Biochemist: The target is a STAS domain-containing protein from Endozoicomonas, possibly just one domain of it: MDYSTYQSNDCHVVELHDDFDSGTVNDIKGYFEGLIEDGAGDVLIDMSEMGEIDSSGVGALVFLYKRLRMNSRNLGLLGVNGQADELLTMLRISQAIKQYESIEEYLGKH

The starting design is an 81-residue minibinder: MSEIEEIDSKLLEYVAKLQKLPKKTLIKKAKEFYKLLEIRDDFMDEPDYDEGMSEEEREEFADAIDKIKEILRELIERAKQ

The two are predicted to dock like this:
């Protein structure tokens, strides 16, 4: 799976560049586990350049969200659009895993 | 129209579109959507999930999800025959 990472202030940012599905999730899974084990800082998943998402991708977001919340760390989503926005809204997952247009918006509210 | 009524309508529309697919694709996508609904059910315990919903809206949405799950199970079973 093609993805990029960086830090801004105390936030870990993950930019997804592929579909986020059963064919790609396993490639980034180790990186997510590393973020969880790190024990510090919020995580932002930038989905602006992401393709489609399926149950494996949604499951990974939910897992990451729950594990981060155990340590009072937030998970936010940046640039959610298209099919992903439709699914996350229809399932009301967007009510708990909040969406932002940009990292600047996120930092302004946290 | 309430937010829950709009979502209920979108859920039914999504499922109606599945019925138009070839049997093999229908089964695959119906199983996939069922998995998504199961993830949603596990996630509903999160503190912010029900924010802004009345108790009636929560029950209505839960009932809608259960109905969609039943429809998906029936679609899969019929397509296998």
């Amino acid at each position: 799976m093609d993805y990029s990472t960086y830090q801004s202030n105390d936030c870990h940012v993950v930019e997804l560049h592929d579909d986020f599905d059963s064919g790609t999730v396993n490639d980034i899974k180790g990186y997510f586990e590393g973020l969880i084990e790190d024990g510090a800082g919020d995580v932002l998943i930038d989905m602006s350049e992401m393709g489609e998402i399926d149950s494996s991708g949604v499951g990974a977001l939910v897992f990451l969200y729950k594990r981060l919340r155990m340590n009072s760390r937030n998970l936010g989503l940046l640039g959610v659009n298209g099919q992903a926005d439709e699914l996350l809204t229809m399932l009301r997952i967007s009510q708990a895993i909040k969406q932002y247009e940009s990292i600047e918006e996120y930092l302004g509210k946290h | 129209m309430s937010e829950i009524e709009e979502i209920d309508s979108k859920l039914l529309e999504y499922v109606a579109k599945l019925q138009k697919l070839p049997k093999k694709t229908l089964i695959k996508k119906a199983k996939e959507f069922y998995k998504l609904l199961e993830i949603r059910d596990d996630f509903m315990d999160e503190p912010d999930y029900d924010e802004g919903m009345s108790e009636e809206e929560r029950e209505e949405f839960a009932d809608a999800i259960d109905k969609i799950k039943e429809i998906l199970r029936e679609l899969i079973e019929r397509a296998k025959q």

Where do they meet?

Structural biologist: On a mostly helical target surface, where hydrophobic V58, V62, L87, M90, L91 and I93 lie among D54, S55, Y65, K66, R69 and R92. The binder engages it mainly through helices 1 and 2 and the following loop. All structures and binding changes here are computed, with no confirming measurements.

Biochemist: What about K to Q at binder position 35, with I to Y at 39?

Structural biologist: That variant ranks far lower than the start. Both original helix 2 residues touch the target's S55. Q35 makes no steady contact and the bulkier Y39 shifts to the target's V62, so a loosened hold around S55 may be responsible.

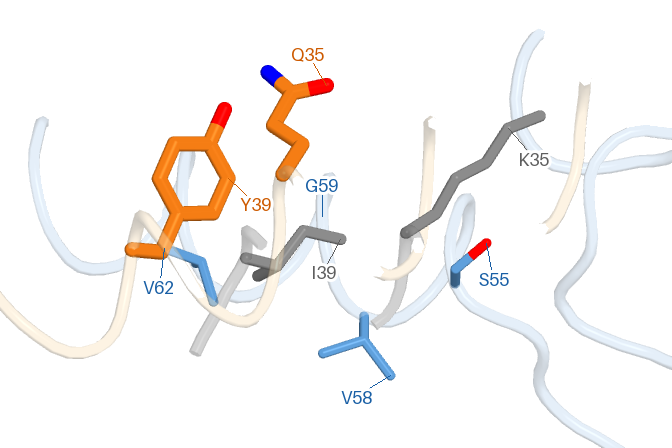
I to Y at 39 and K to Q at 35 near target S55 and V62, with old side chains gray, new ones orange and target residues blue. Throughout, dashed lines are the polar contacts of just the one model drawn; only those that persist from model to model count as bonds in the text.

Biochemist: K to V at position 10, and F to I at 61?

Structural biologist: It is expected to be a weaker binder. On helix 1, V10 still meets the target's M90, but on helix 3, I61 loses the phenylalanine's contact with the target's R92. Aromatic rings often pair well with arginine.

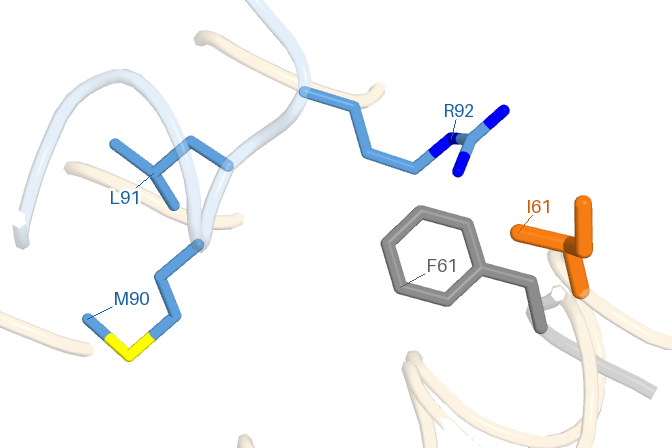
F to I at 61, with target M90, L91 and R92.

Biochemist: L to S at position 36, I to S at 39, and Y to E at 49?

Structural biologist: The ranking falls far, and no reliable pose emerges. Originally, L36 nestles against the target's V58, L87 and L91, while loop residue Y49 hydrogen-bonds to the target's L91 backbone. Small or charged replacements probably strip away hydrophobic contact.

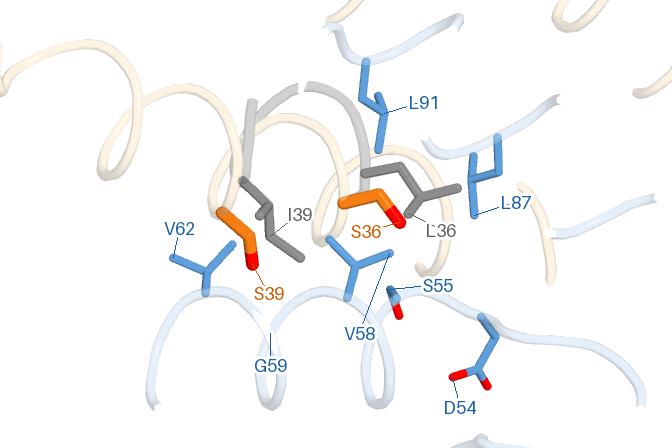
L to S at 36 and I to S at 39, with target S55, V58, L87 and L91.

Biochemist: E to Q at position 51, with F to I at 61?

Structural biologist: This ranks lower. Loop position 51 only grazes the target either way. I61 does reach the target's R92 here, although the binder's E3 loses its salt bridge there. Both I61 variants fall, which suggests the ring matters, without isolating it.

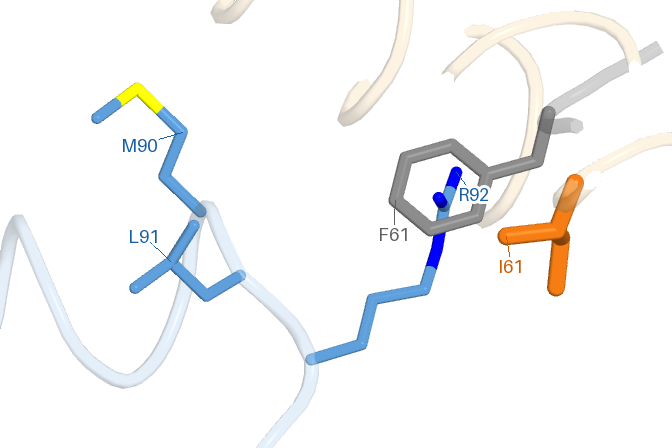
F to I at 61 beside target M90, L91 and R92.

Biochemist: F to Y at position 33, R to N at 40, and F to M at 61?

Structural biologist: A much weaker binder is expected. Y33, N40 and M61 keep their target partners, M90, L91 and R92 respectively, and N40 adds a hydrogen bond to R92's backbone. A few contacts elsewhere go, but the size of the drop is unexplained.

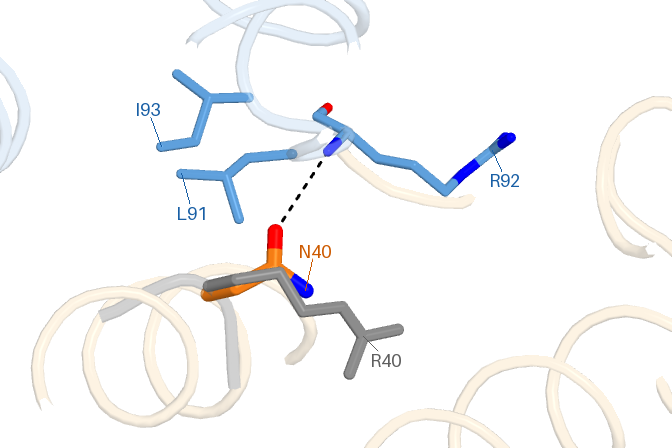
R to N at 40, with target L91, R92 and I93.

Biochemist: I to M at position 4, and P to V at 47?

Structural biologist: It ranks about level, so the start stays. Position 4 gives up only a glancing contact, and loop position 47 trades the target's R69 for Y65. Both seem peripheral.

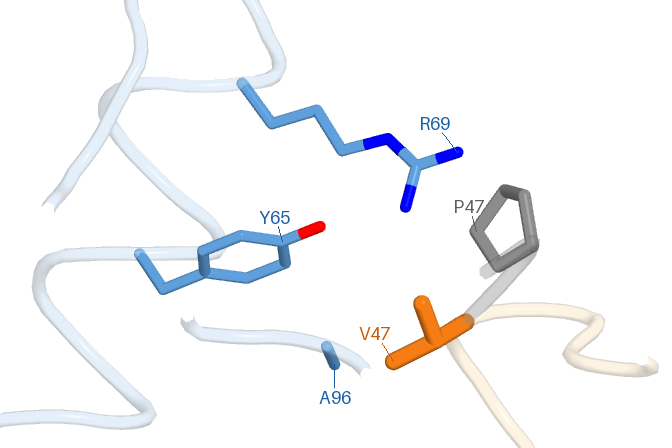
P to V at 47 near target Y65 and R69, with the old binder laid onto the new pose.

Biochemist: E to P at position 32, and F to Y at both 33 and 61?

Structural biologist: Far lower in rank, with no dependable pose. The original E32 hydrogen-bonds to the target's S55. Proline cannot replace that bonding and may disturb helix 2, while the tyrosines bring hydroxyls to largely nonpolar contacts.

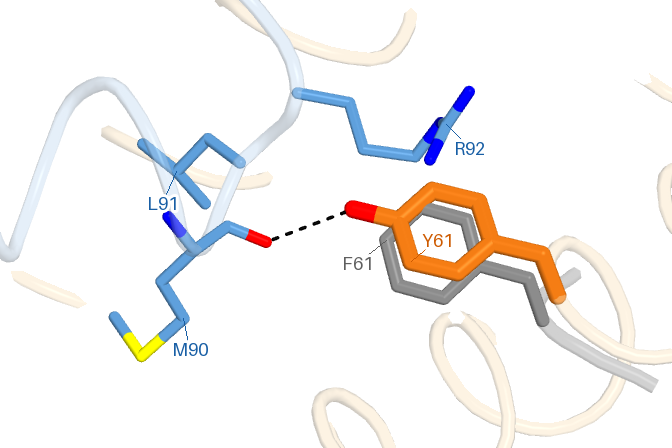
F to Y at 61, with target M90, L91 and R92.

Biochemist: L to V at position 11, E to K at 32, and D to W at 48?

Structural biologist: This is expected to be a far weaker binder, and its placement is uncertain. The mutations shorten a side chain touching the target's M90, remove the carboxylate bonded to its S55, and add bulk near its A96. Any could contribute.

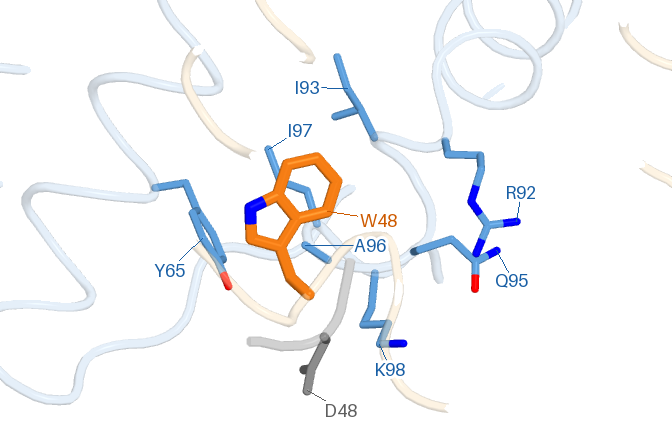
D to W at 48 near target Y65, Q95 and A96, with the variant laid onto the earlier design's pose.

Biochemist: L to D at position 11, R to L at 40, and D to L at 48?

Structural biologist: It ranks much lower and cannot be placed with confidence. D11 would put a charge where leucine meets the target's M90, plausibly a costly swap. R40 and D48 also give up their charges, beside the target's L91 and A96.

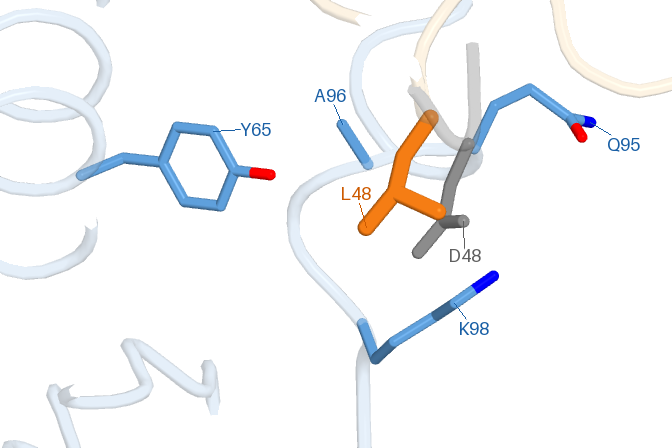
D to L at 48, with target Y65, Q95 and A96.

Biochemist: I to N at position 7, R to T at 40, and E to Y at 46?

Structural biologist: This one ranks higher and becomes the best design so far. N7 hydrogen-bonds to the target's R92, where isoleucine only packed, and T40 keeps touching its L91. In the loop, Y46 gives up glutamate's salt bridge but lies against the target's Y65, K66 and R69, bonding to K66's backbone. The binder's D42 and D48 now form salt bridges with K66 and R69. No single mutation can take the credit.

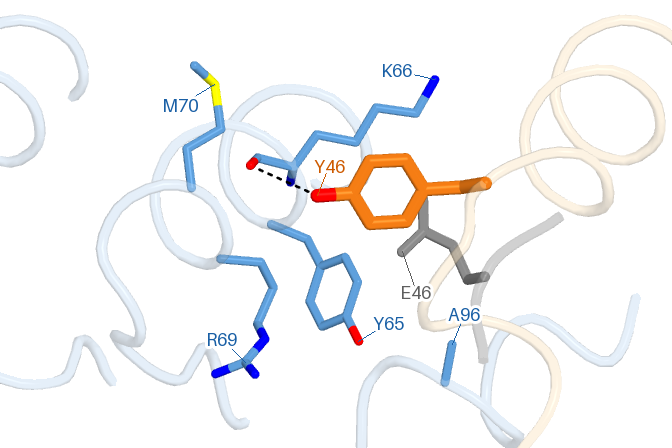
E to Y at 46, with target Y65, K66 and R69.

Biochemist: On that design, K to Q at position 29 and E to D at 32?

Structural biologist: A stronger binder is expected, so both carry forward into the best design so far. Position 29 has no steady contact before or after. The shorter D32 keeps the hydrogen bonds to the target's S55 and now touches its D54, despite their like charges. Helix 1 may also seat better, since the binder's K17 gains a salt bridge with the target's E86.

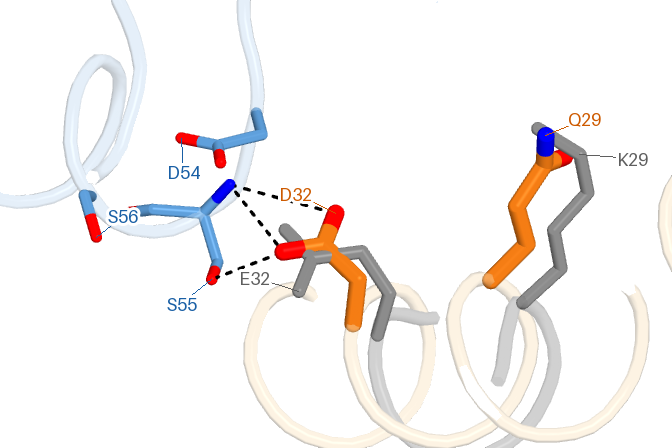
E to D at 32 and K to Q at 29, with target D54, S55 and S56.

Biochemist: L to F at position 37, and F to H at 61?

Structural biologist: That ranks far below the best design so far. F37 makes fuller contact with the target's L91, but the more polar H61 leaves L91 and keeps only R92. The binder's D32 also loses its bond to the target's S55 backbone, perhaps reflecting a shifted fit.

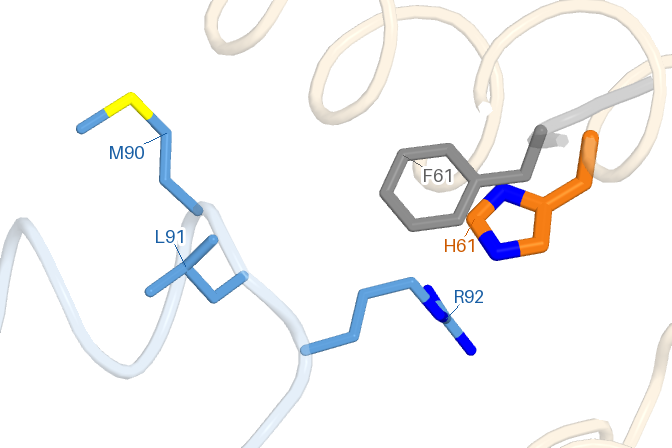
F to H at 61, with target M90, L91 and R92.

Biochemist: N to Q at position 7, Y to F at 14, and L to F at 36?

Structural biologist: Expect a much weaker binder. Q7 still touches the target's R92, but F14 loses its L87, and the salt bridge to its E86 disappears. F36 keeps leucine's partners and also reaches the target's D54, so it may be too bulky.

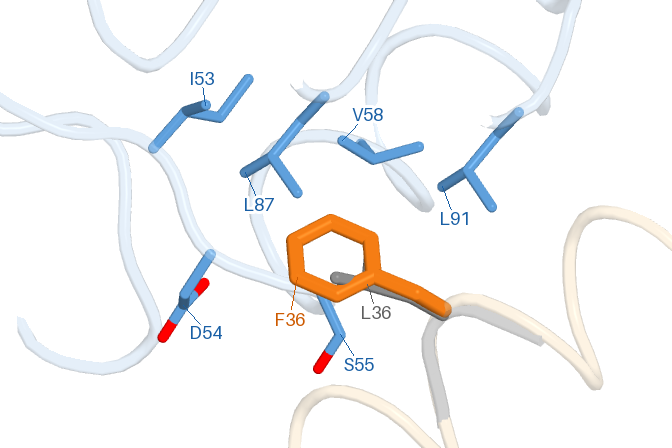
L to F at 36, with target D54, V58, L87 and L91.

Biochemist: E to K at position 51, and R to K at 78?

Structural biologist: The rank is essentially unchanged, and neither is kept. That fits, since neither position steadily touches the target before or after.

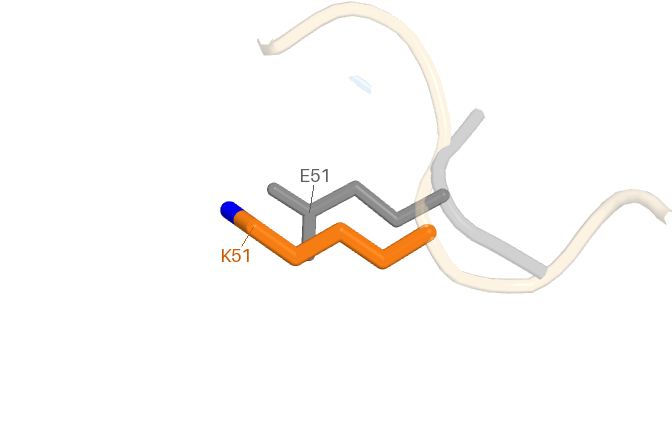
E to K at 51, with no target residue close enough to draw.

Biochemist: I to L at position 39, and D to E at 48?

Structural biologist: It ranks lower. L39 moves from the target's S55 to V58 and G59, while E48 preserves aspartate's bonds to the target's Y65 and R69. The binder's T40 also loses the target's L91, hinting that helix 2 sits less well.

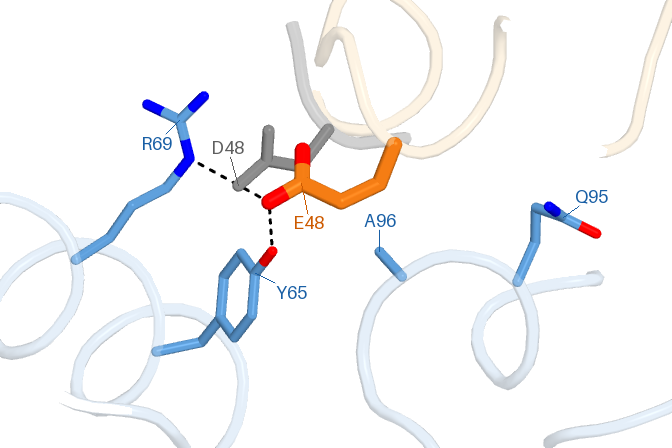
D to E at 48, with target Y65, R69 and A96.

Biochemist: D to E at position 42, with E to K at 51?

Structural biologist: No appreciable change in rank, so neither carries forward. E42 loses aspartate's salt bridge to the target's K66, and K51 stays clear of the target. That bridge appears dispensable.

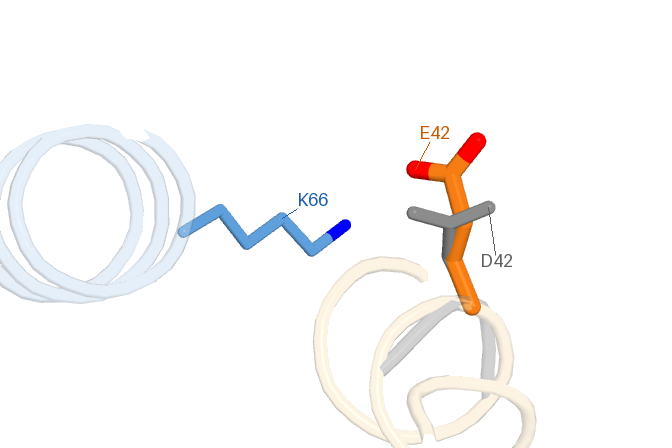
D to E at 42, with target K66.

Biochemist: Which design is best overall?

Structural biologist: The one carrying N7, Q29, D32, T40 and Y46, which ranks far higher than the start and has a confidently predicted interface: MSEIEENDSKLLEYVAKLQKLPKKTLIKQAKDFYKLLEITDDFMDYPDYDEGMSEEEREEFADAIDKIKEILRELIERAKQ

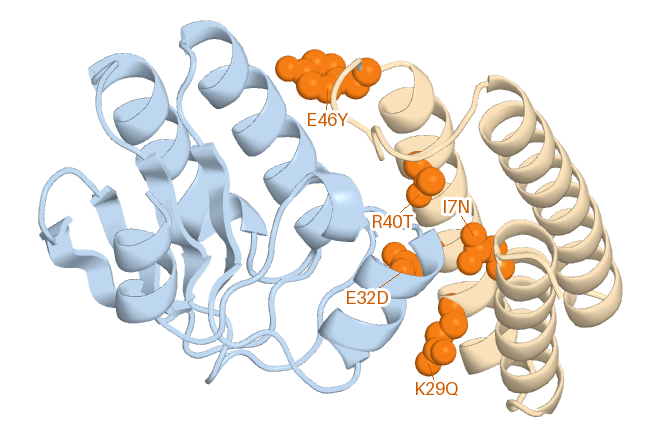
The final complex, with the target pale blue, the binder pale orange and side chains that differ from the start as orange spheres.

Biochemist: So what does this target want from a binder?

Structural biologist: The predictions favor a hydrophobic center with polar edges, though mutations always came in groups, so individual preferences are inferred. Binder residues L11, Y14, F33, L36 and F61 cover the target's L87, M90 and L91 patch. F43, never varied, covers the target's V62, Y65 and I93, and Y49 lies against its R92.

At the edges, the predictions favor a short carboxylate at binder position 32 and isoleucine at 39 for the target's S55, asparagine at 7 near its R92, threonine at 40 against its L91, and tyrosine at 46 with an acid at 48 for its Y65, K66 and R69. Binder positions 4, 47, 51 and 78 look tolerant. Avoid proline or lysine at 32, shrinking or charging L11, resizing L36, and replacing F33, I39 or F61: every variant doing so ranks lower.